# Minibinder variants against the flagellar basal-body rod protein FlgC

The target is FlgC from Gammaproteobacteria: MSLNQIFSIAGSSATAQTIRLNAVASNLANAGSAGSTPEEAYQALKPVFTVFQDNPGPAGPLSNASVQVKVSDIQRITATNEQRQYEPDHPNADEDGYVFYPKVNLVSEMADMMSASRSYQTSIEIMTTAKKMQQRLLTLGQ

The starting minibinder is: SDEAYKELGEYFKEHRDALENLDEEKLAELISLAEKIVKFYEEEGDDELVKIWSKFLAALKMMQ

Co-folded model of the target and the binder:
Amino acid sequence: MSLNQIFSIAGSSATAQTIRLNAVASNLANAGSAGSTPEEAYQALKPVFTVFQDNPGPAGPLSNASVQVKVSDIQRITATNEQRQYEPDHPNADEDGYVFYPKVNLVSEMADMMSASRSYQTSIEIMTTAKKMQQRLLTLGQ
Amino acid sequence: SDEAYKELGEYFKEHRDALENLDEEKLAELISLAEKIVKFYEEEGDDELVKIWSKFLAALKMMQ
Repeated sequence: MSLNQIFSIAGSSATAQTIRLNAVASNLANAGSAGSTPEEAYQALKPVFTVFQDNPGPAGPLSNASVQVKVSDIQRITATNEQRQYEPDHPNADEDGYVFYPKVNLVSEMADMMSASRSYQTSIEIMTTAKKMQQRLLTLGQ
Repeated sequence: SDEAYKELGEYFKEHRDALENLDEEKLAELISLAEKIVKFYEEEGDDELVKIWSKFLAALKMMQ
């Protein structure tokens, strides 16, 4: 899984929420991707968010609208010996019969997915509409 | 479409107790959402995100 795939949404007006959920989905989808070493196991993605303020407006409602969140980095979390399991029959077992699982907290990742699911349904509808508008404009400007 | 998809579903089943907050109604909602997301990225042509969300979707369906 590459960072470029998570950022592929940036041209579609993707939000920090969309990037977060794609990272969560990647972590959940790869939670069982064990390796022979900690470095060979899937490395969990942890987006880093930064809160920043746009140019402040004089009107009260505009000051609330000036606060934004963006993804400033995506960290890769390597497994440690705490993620080691004895599974000698596993295809990726090392010489001693151990595999290393990704450092993914299944409950925490699923809770994030569950808590954001309603917001993401709205976001996917907005992105789908924006994509259709962009494609129609590109077709007209050919 | 390989052994990795089977291992993911088995991993979710083995950790089912940790997912006690995921009732049948919420599971169905997540499945519906994942299906919409897969379709979106299929239309975008982002094969790697399609693969990720399809793996997640398949694992959710194994929990039903």

All structures and outcomes here come from computation, and none has been measured experimentally.

## L19W

In the starting design, which is the running best, loop residue Leu19 rests against the target's Leu106 and Met110. Tryptophan here makes a far poorer predicted binder. No reliable binding pose emerges, possibly because the double ring is too bulky for this spot.

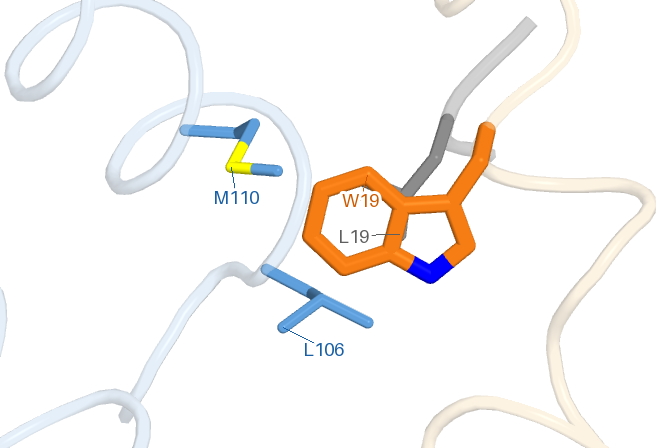
L19W beside Leu106 and Met110, with the old side chain gray, the new one orange and target residues blue. Here and below, any dashes link polar atoms that lie close in one sampled model; the text goes by what most predictions agree on, which may be fewer bonds.

## E44Q

Glu44, on binder helix 2, lies against the target's Lys131 and forms a salt bridge with it. Glutamine is predicted to be very damaging. The binder's placement becomes uncertain, and since glutamine is about the same size, the lost charge is the likely cause.

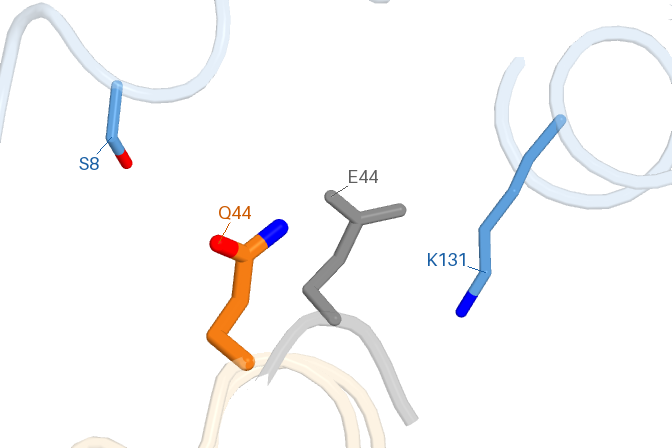
E44Q laid onto the earlier pose, near target Ser8 and Lys131.

## E7L

The binder's loop residue Glu7 only grazes the target's Gly32. With leucine, the design is a much poorer predicted binder and has no dependable pose. So faint a contact does not explain the loss.

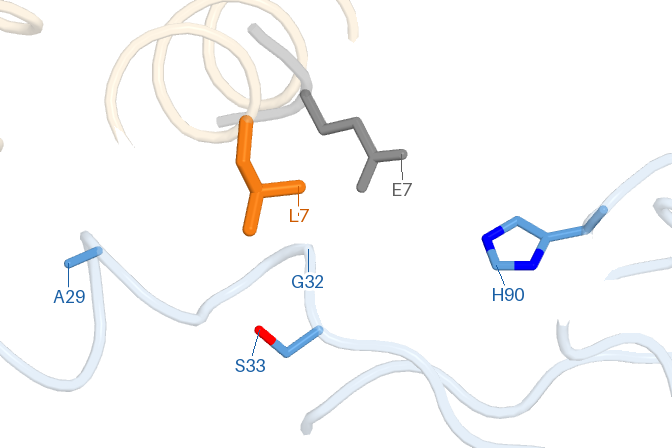
E7L near target Ala29, Gly32, Ser33 and His90.

## L19W and F56Y

This design changes Leu19, next to target Leu106 and Met110, and helix 3's Phe56, which sits among target Leu28, Met110 and Met113. The pair is predicted to be highly damaging, leaving no credible complex. A hydroxyl may suit that greasy patch badly, but L19W does comparable harm alone.

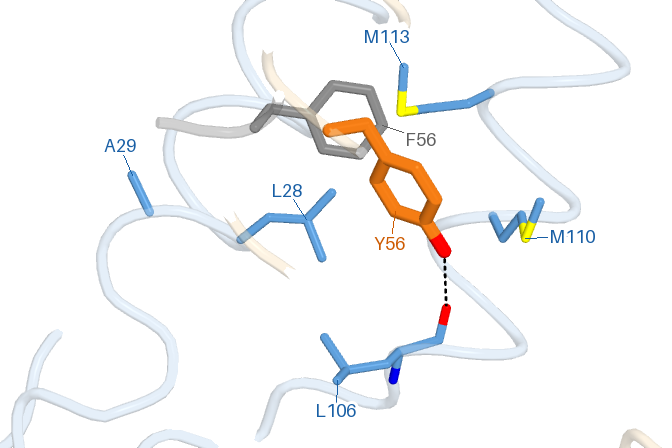
F56Y among target Leu28, Met110 and Met113.

## L8F

Leu8, on binder helix 1, touches the target's Ala29. Phenylalanine gives a far poorer predicted binder. The chains no longer dock convincingly, perhaps because a rigid ring lacks room so close to the target helix.

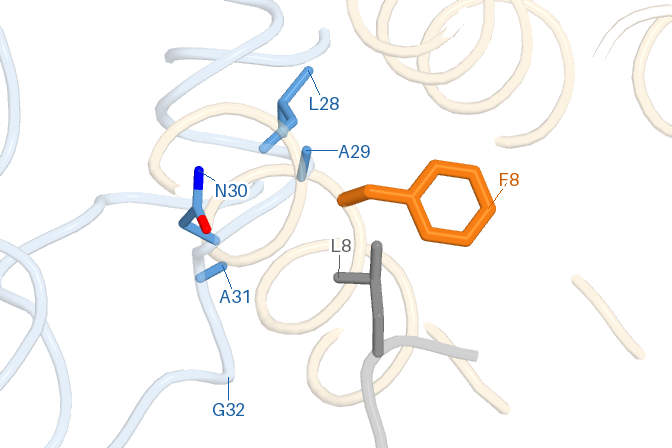
L8F overlaid on the earlier pose, with target Leu28 through Gly32.

## K55I

Lys55, on binder helix 3, also leans on target Ala29. The change to isoleucine is predicted to be severely damaging, and the binding mode is unresolved. A branched side chain may be unable to copy lysine's long, flexible reach.

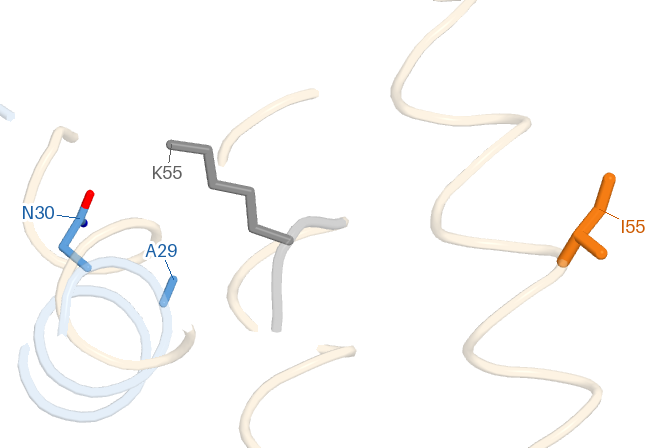
K55I placed on the earlier pose, beside target Ala29 and Asn30.

## L22F and F40Y

The binder's loop residue Leu22 meets target Met114, while Phe40 on helix 2 covers target Ile124, Met127 and Thr128. Enlarging both yields a much poorer predicted binder with no trustworthy pose. Crowding is plausible, though neither change can be singled out.

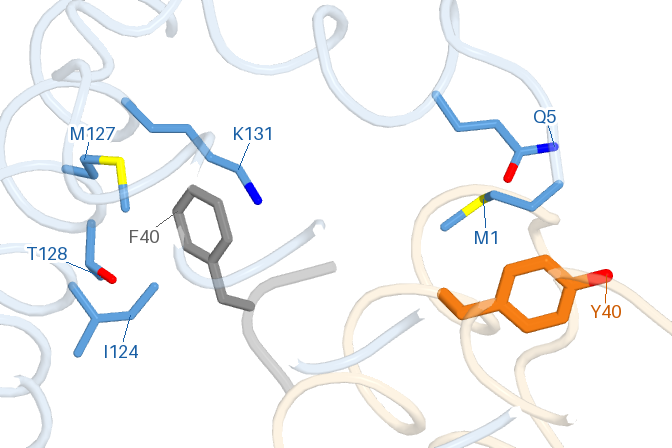
F40Y on the earlier pose, near target Ile124, Met127 and Thr128.

## E43V

Glu43, on binder helix 2, holds target Lys131 through a salt bridge and a backbone hydrogen bond. Valine is predicted to be very damaging.

Val43 merely brushes target Gln135. Binder Glu29 and Lys36 gain salt bridges to target Arg118 and Glu125, respectively, and binder Ile37 leaves target Tyr120 to take over Phe40's contact with target Ile124. These gains apparently cannot offset losing the links to Lys131.

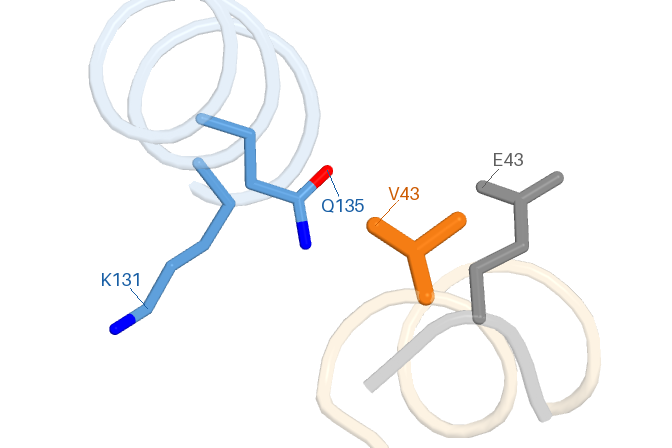
E43V with target Lys131 and Gln135.

## L19S

Serine replaces the binder's Leu19, which lies against target Leu106 and Met110. The result is a far poorer predicted binder that cannot be placed reliably. Serine is probably too small and polar to cover this hydrophobic surface.

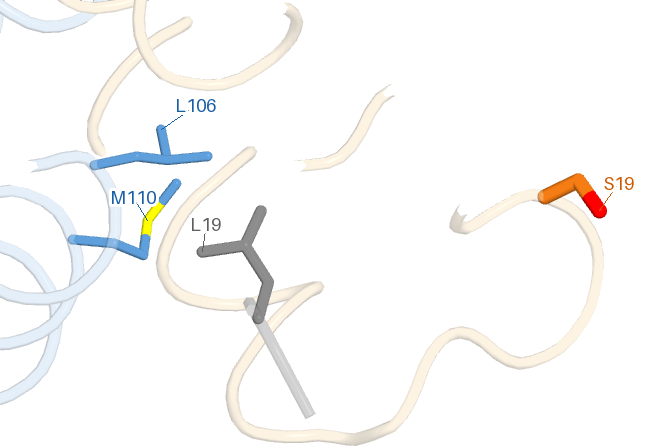
L19S laid onto the earlier pose, by target Leu106 and Met110.

## L8F and E44K

Binder Leu8 contacts target Ala29, and binder Glu44 pairs with target Lys131. Changing both is predicted to be highly damaging, with no convincing pose. Lys44 could repel Lys131, but L8F alone is already very harmful, so the charge reversal's share is unknown.

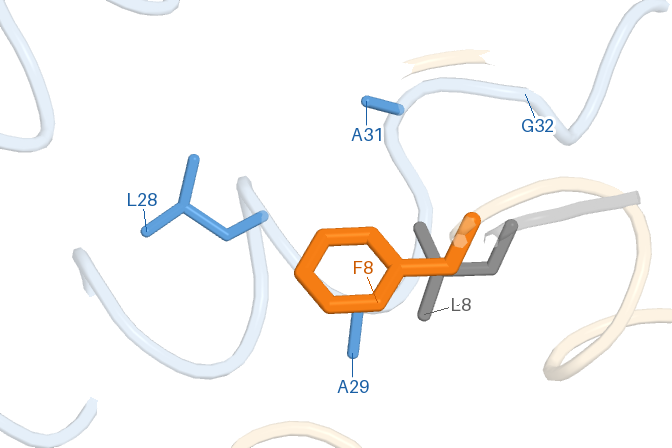
L8F near target Leu28, Ala29, Ala31 and Gly32.

## W53H

Trp53, on binder helix 3, spans target Leu21, Ala25 and Met113 and hydrogen-bonds to Asn22. Histidine makes this a much poorer predicted binder, with no well-defined complex. It can still form hydrogen bonds, so the missing broad nonpolar face probably matters most.

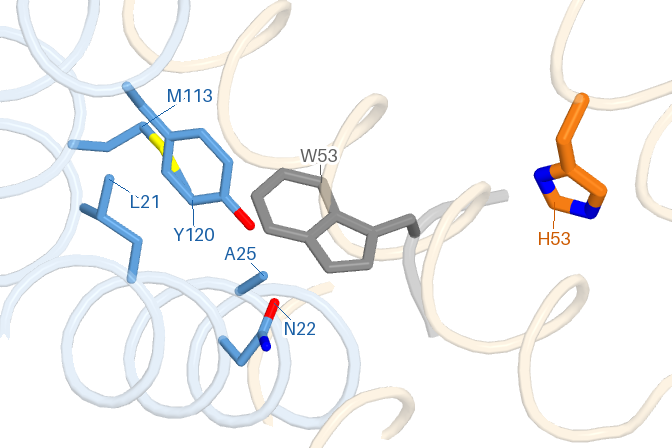
W53H overlaid on the earlier pose, among target Leu21, Asn22, Ala25 and Met113.

## L33I and E48R

Leu33, on binder helix 2, nestles against target Ser117, Tyr120 and Gln121, whereas Glu48 on helix 3 scarcely reaches target Ser2. Together the changes are predicted to be severely damaging, and docking becomes uncertain. Altered branching, reversed charge or both could be responsible. The starting design is still the running best.

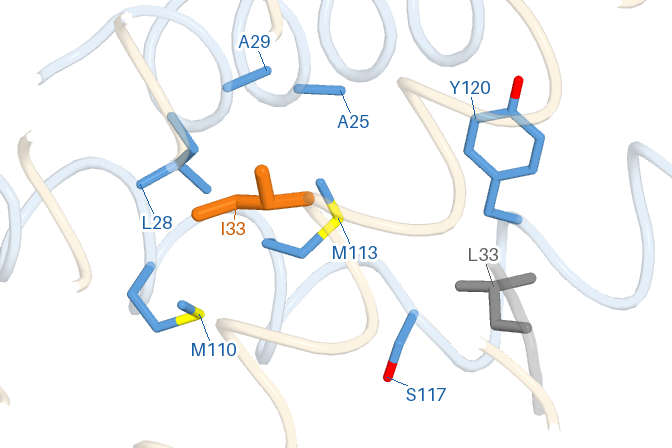
L33I on the earlier pose, near target Met113, Ser117 and Tyr120.

## L19F

Phenylalanine takes the place of binder Leu19, the loop contact to target Leu106 and Met110. This design is a better predicted binder and becomes the running best.

Phe19 rests on target Val107 and Met110. Binder Glu29 also gains a hydrogen bond to target Ser117, and binder Tyr41 settles against target Asn22. The site seems to favor a hydrophobe of a particular size, with phenylalanine covering more than serine or leucine while avoiding tryptophan's bulk.

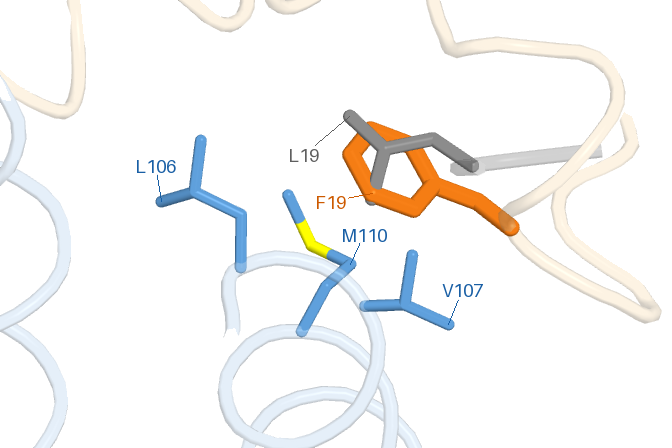
L19F with target Leu106, Val107 and Met110.

## F56V

With L19F in place, valine replaces binder Phe56, which contacts target Leu28, Met110 and Met113. The change is predicted to be advantageous and is carried forward. Val56 touches target Ala25 and Met113, and its smaller size may let helix 3 sit more comfortably against the target.

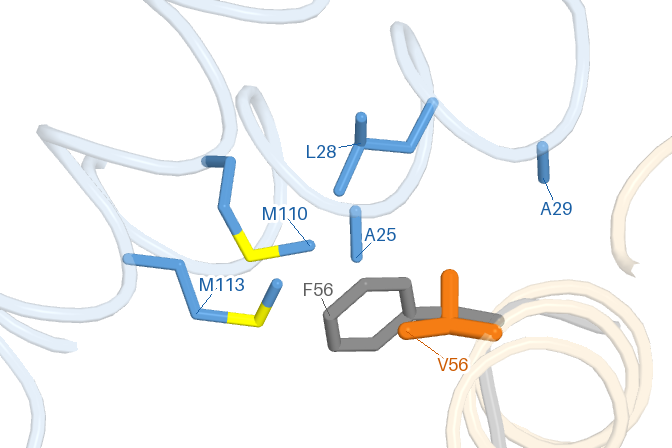
F56V among target Ala25, Leu28, Met110 and Met113.

## A18E and I37M

Ala18, on binder helix 1, skims target Val107, and Ile37 on helix 2 leans on target Tyr120. The double change gives a better predicted binder, so both join the running best.

Glu18 still hardly reaches Val107, while Met37 engages target Leu21. Binder Leu33 trades target Gln121 for Leu21, and binder Ile52 adds target Ala29. Binder Lys26 loses its hydrogen bond to target Ser117, and binder Phe40 leaves target Ile124. Methionine's flexible reach may improve packing around Leu21, but neither change is tested alone.

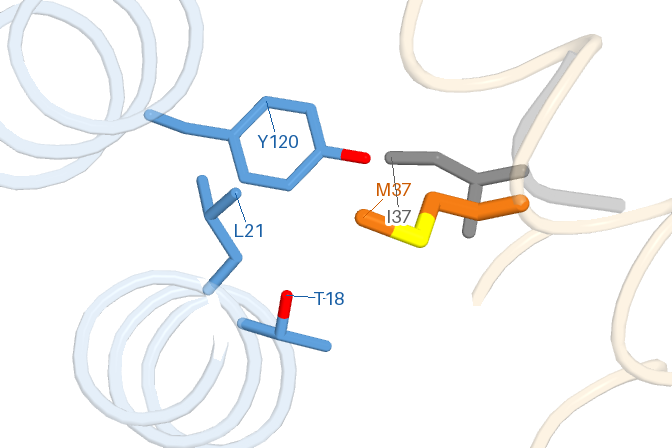
I37M near target Thr18, Leu21 and Tyr120.

## M37Q

Binder Met37, now against target Leu21, becomes glutamine. This is a poorer predicted binder, so methionine stays. Gln37 has no lasting target contact, and binder Ile52 loses target Ala29, although binder Trp53 and Leu60 pick up target Met113 and Met110, respectively. Glutamine is about as long as methionine, which suggests that nonpolar character matters here.

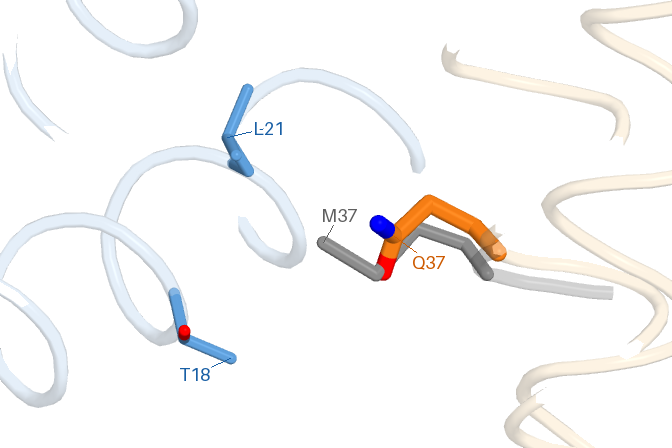
M37Q beside target Thr18 and Leu21.

## L49A and V56F

On binder helix 3, Leu49 touches target Asn22 and Val56 touches target Ala25. Shrinking the former and enlarging the latter is predicted to be very damaging.

Ala49 makes no consistent contact, and Phe56 returns to target Leu28 and Met113. Binder Trp53 gains target Met113, but binder Leu30 loses both Met113 and Met114. The result fits the earlier preference for Val56, though trimming Leu49 may also contribute.

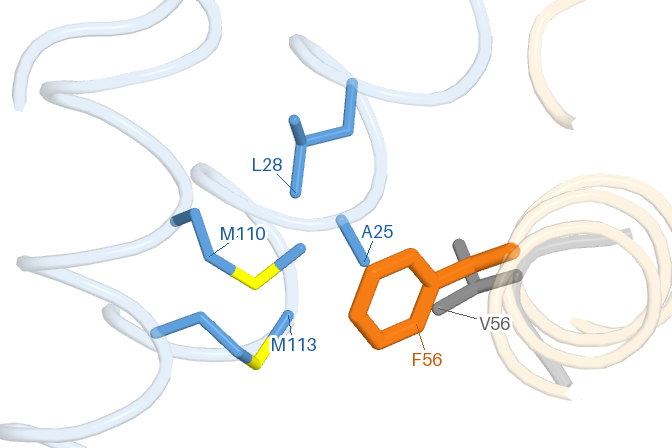
V56F among target Ala25, Leu28, Met110 and Met113.

## Y5F

The binder's loop residue Tyr5 lies on target Leu106. Removing its hydroxyl is predicted to be tolerated, with no clear gain, and the running best stands. Phe5 has no stable target contact, and binder Lys26 ends up near the similarly charged target Arg118. The Tyr5 contact appears to contribute little.

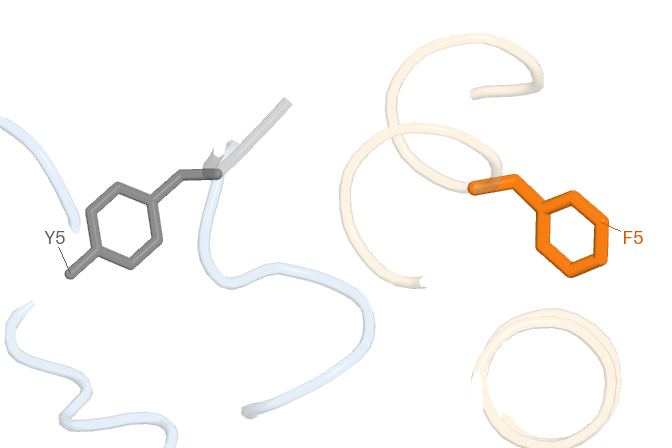
Y5F with the old binder laid onto the new pose and no target residue close enough to draw.

## M62K

Met62, on binder helix 3, has no persistent contact with the target. With lysine, the design is about as good a predicted binder, and the change is not kept. Lys62 likewise stays off the interface, which probably explains the tolerance. Binder Lys26 again approaches target Arg118.

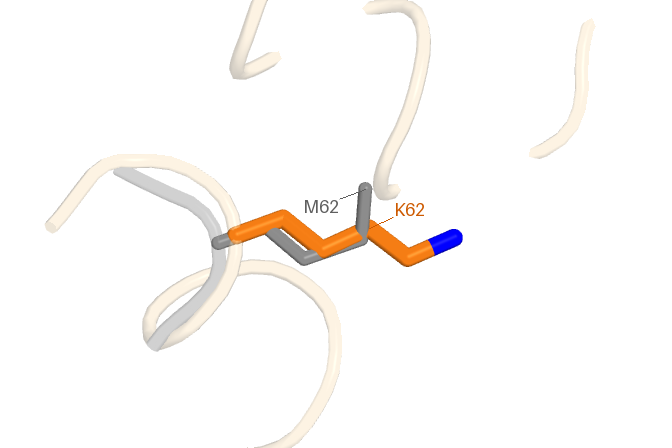
M62K, with no target residue near enough to show.

## A18E, L19F, I37M and F56V together

The overall best carries these four changes and is a far better predicted binder than the start, with a confidently modelled interface.

Its sequence is: SDEAYKELGEYFKEHRDEFENLDEEKLAELISLAEKMVKFYEEEGDDELVKIWSKVLAALKMMQ

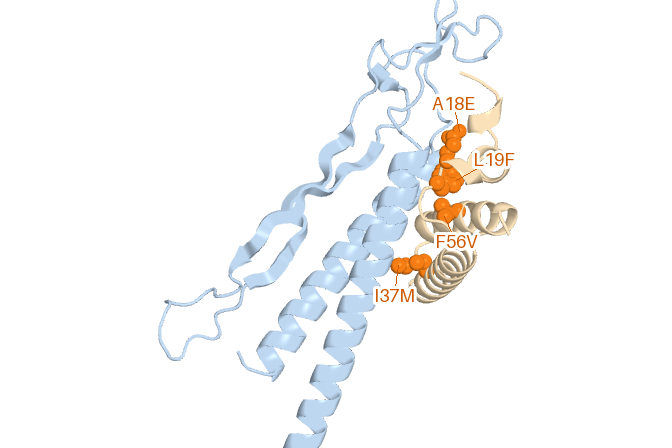
The final complex, with the target pale blue, the binder pale orange and the changed side chains as orange spheres.

The predictions favor a binder that covers two largely hydrophobic stretches of FlgC, Leu21 to Ala29 and Leu106 to Met114. On the first, binder Leu33, Met37 and Trp53 gather around target Leu21, while binder Leu8, Phe12, Ile52, Lys55 and Val56 cover target Ala25 through Ala29. On the second, binder Tyr11, Phe12, Phe19, Leu22, Leu30 and Leu60 supply nonpolar surface. Hydrogen bonds run from binder Tyr41 and Trp53 to target Asn22, and from binder Lys26 and Lys55 to the target backbone at Met114 and Ala29.

Fit appears to matter more than bulk. The favored binder has phenylalanine at 19, a small hydrophobe at 56, tryptophan at 53 and a flexible nonpolar chain at 37, the last tested alongside Glu18. Positions 5 and 62 look more forgiving.

The predictions argue against tryptophan or serine at 19, glutamine at 37, histidine at 53, phenylalanine at 8 and isoleucine at 55. Removing the charge of binder Glu43 or Glu44 also calls for caution, since both changes are strongly disfavored in the starting design, although the salt bridges to target Lys131 are absent from the final interface.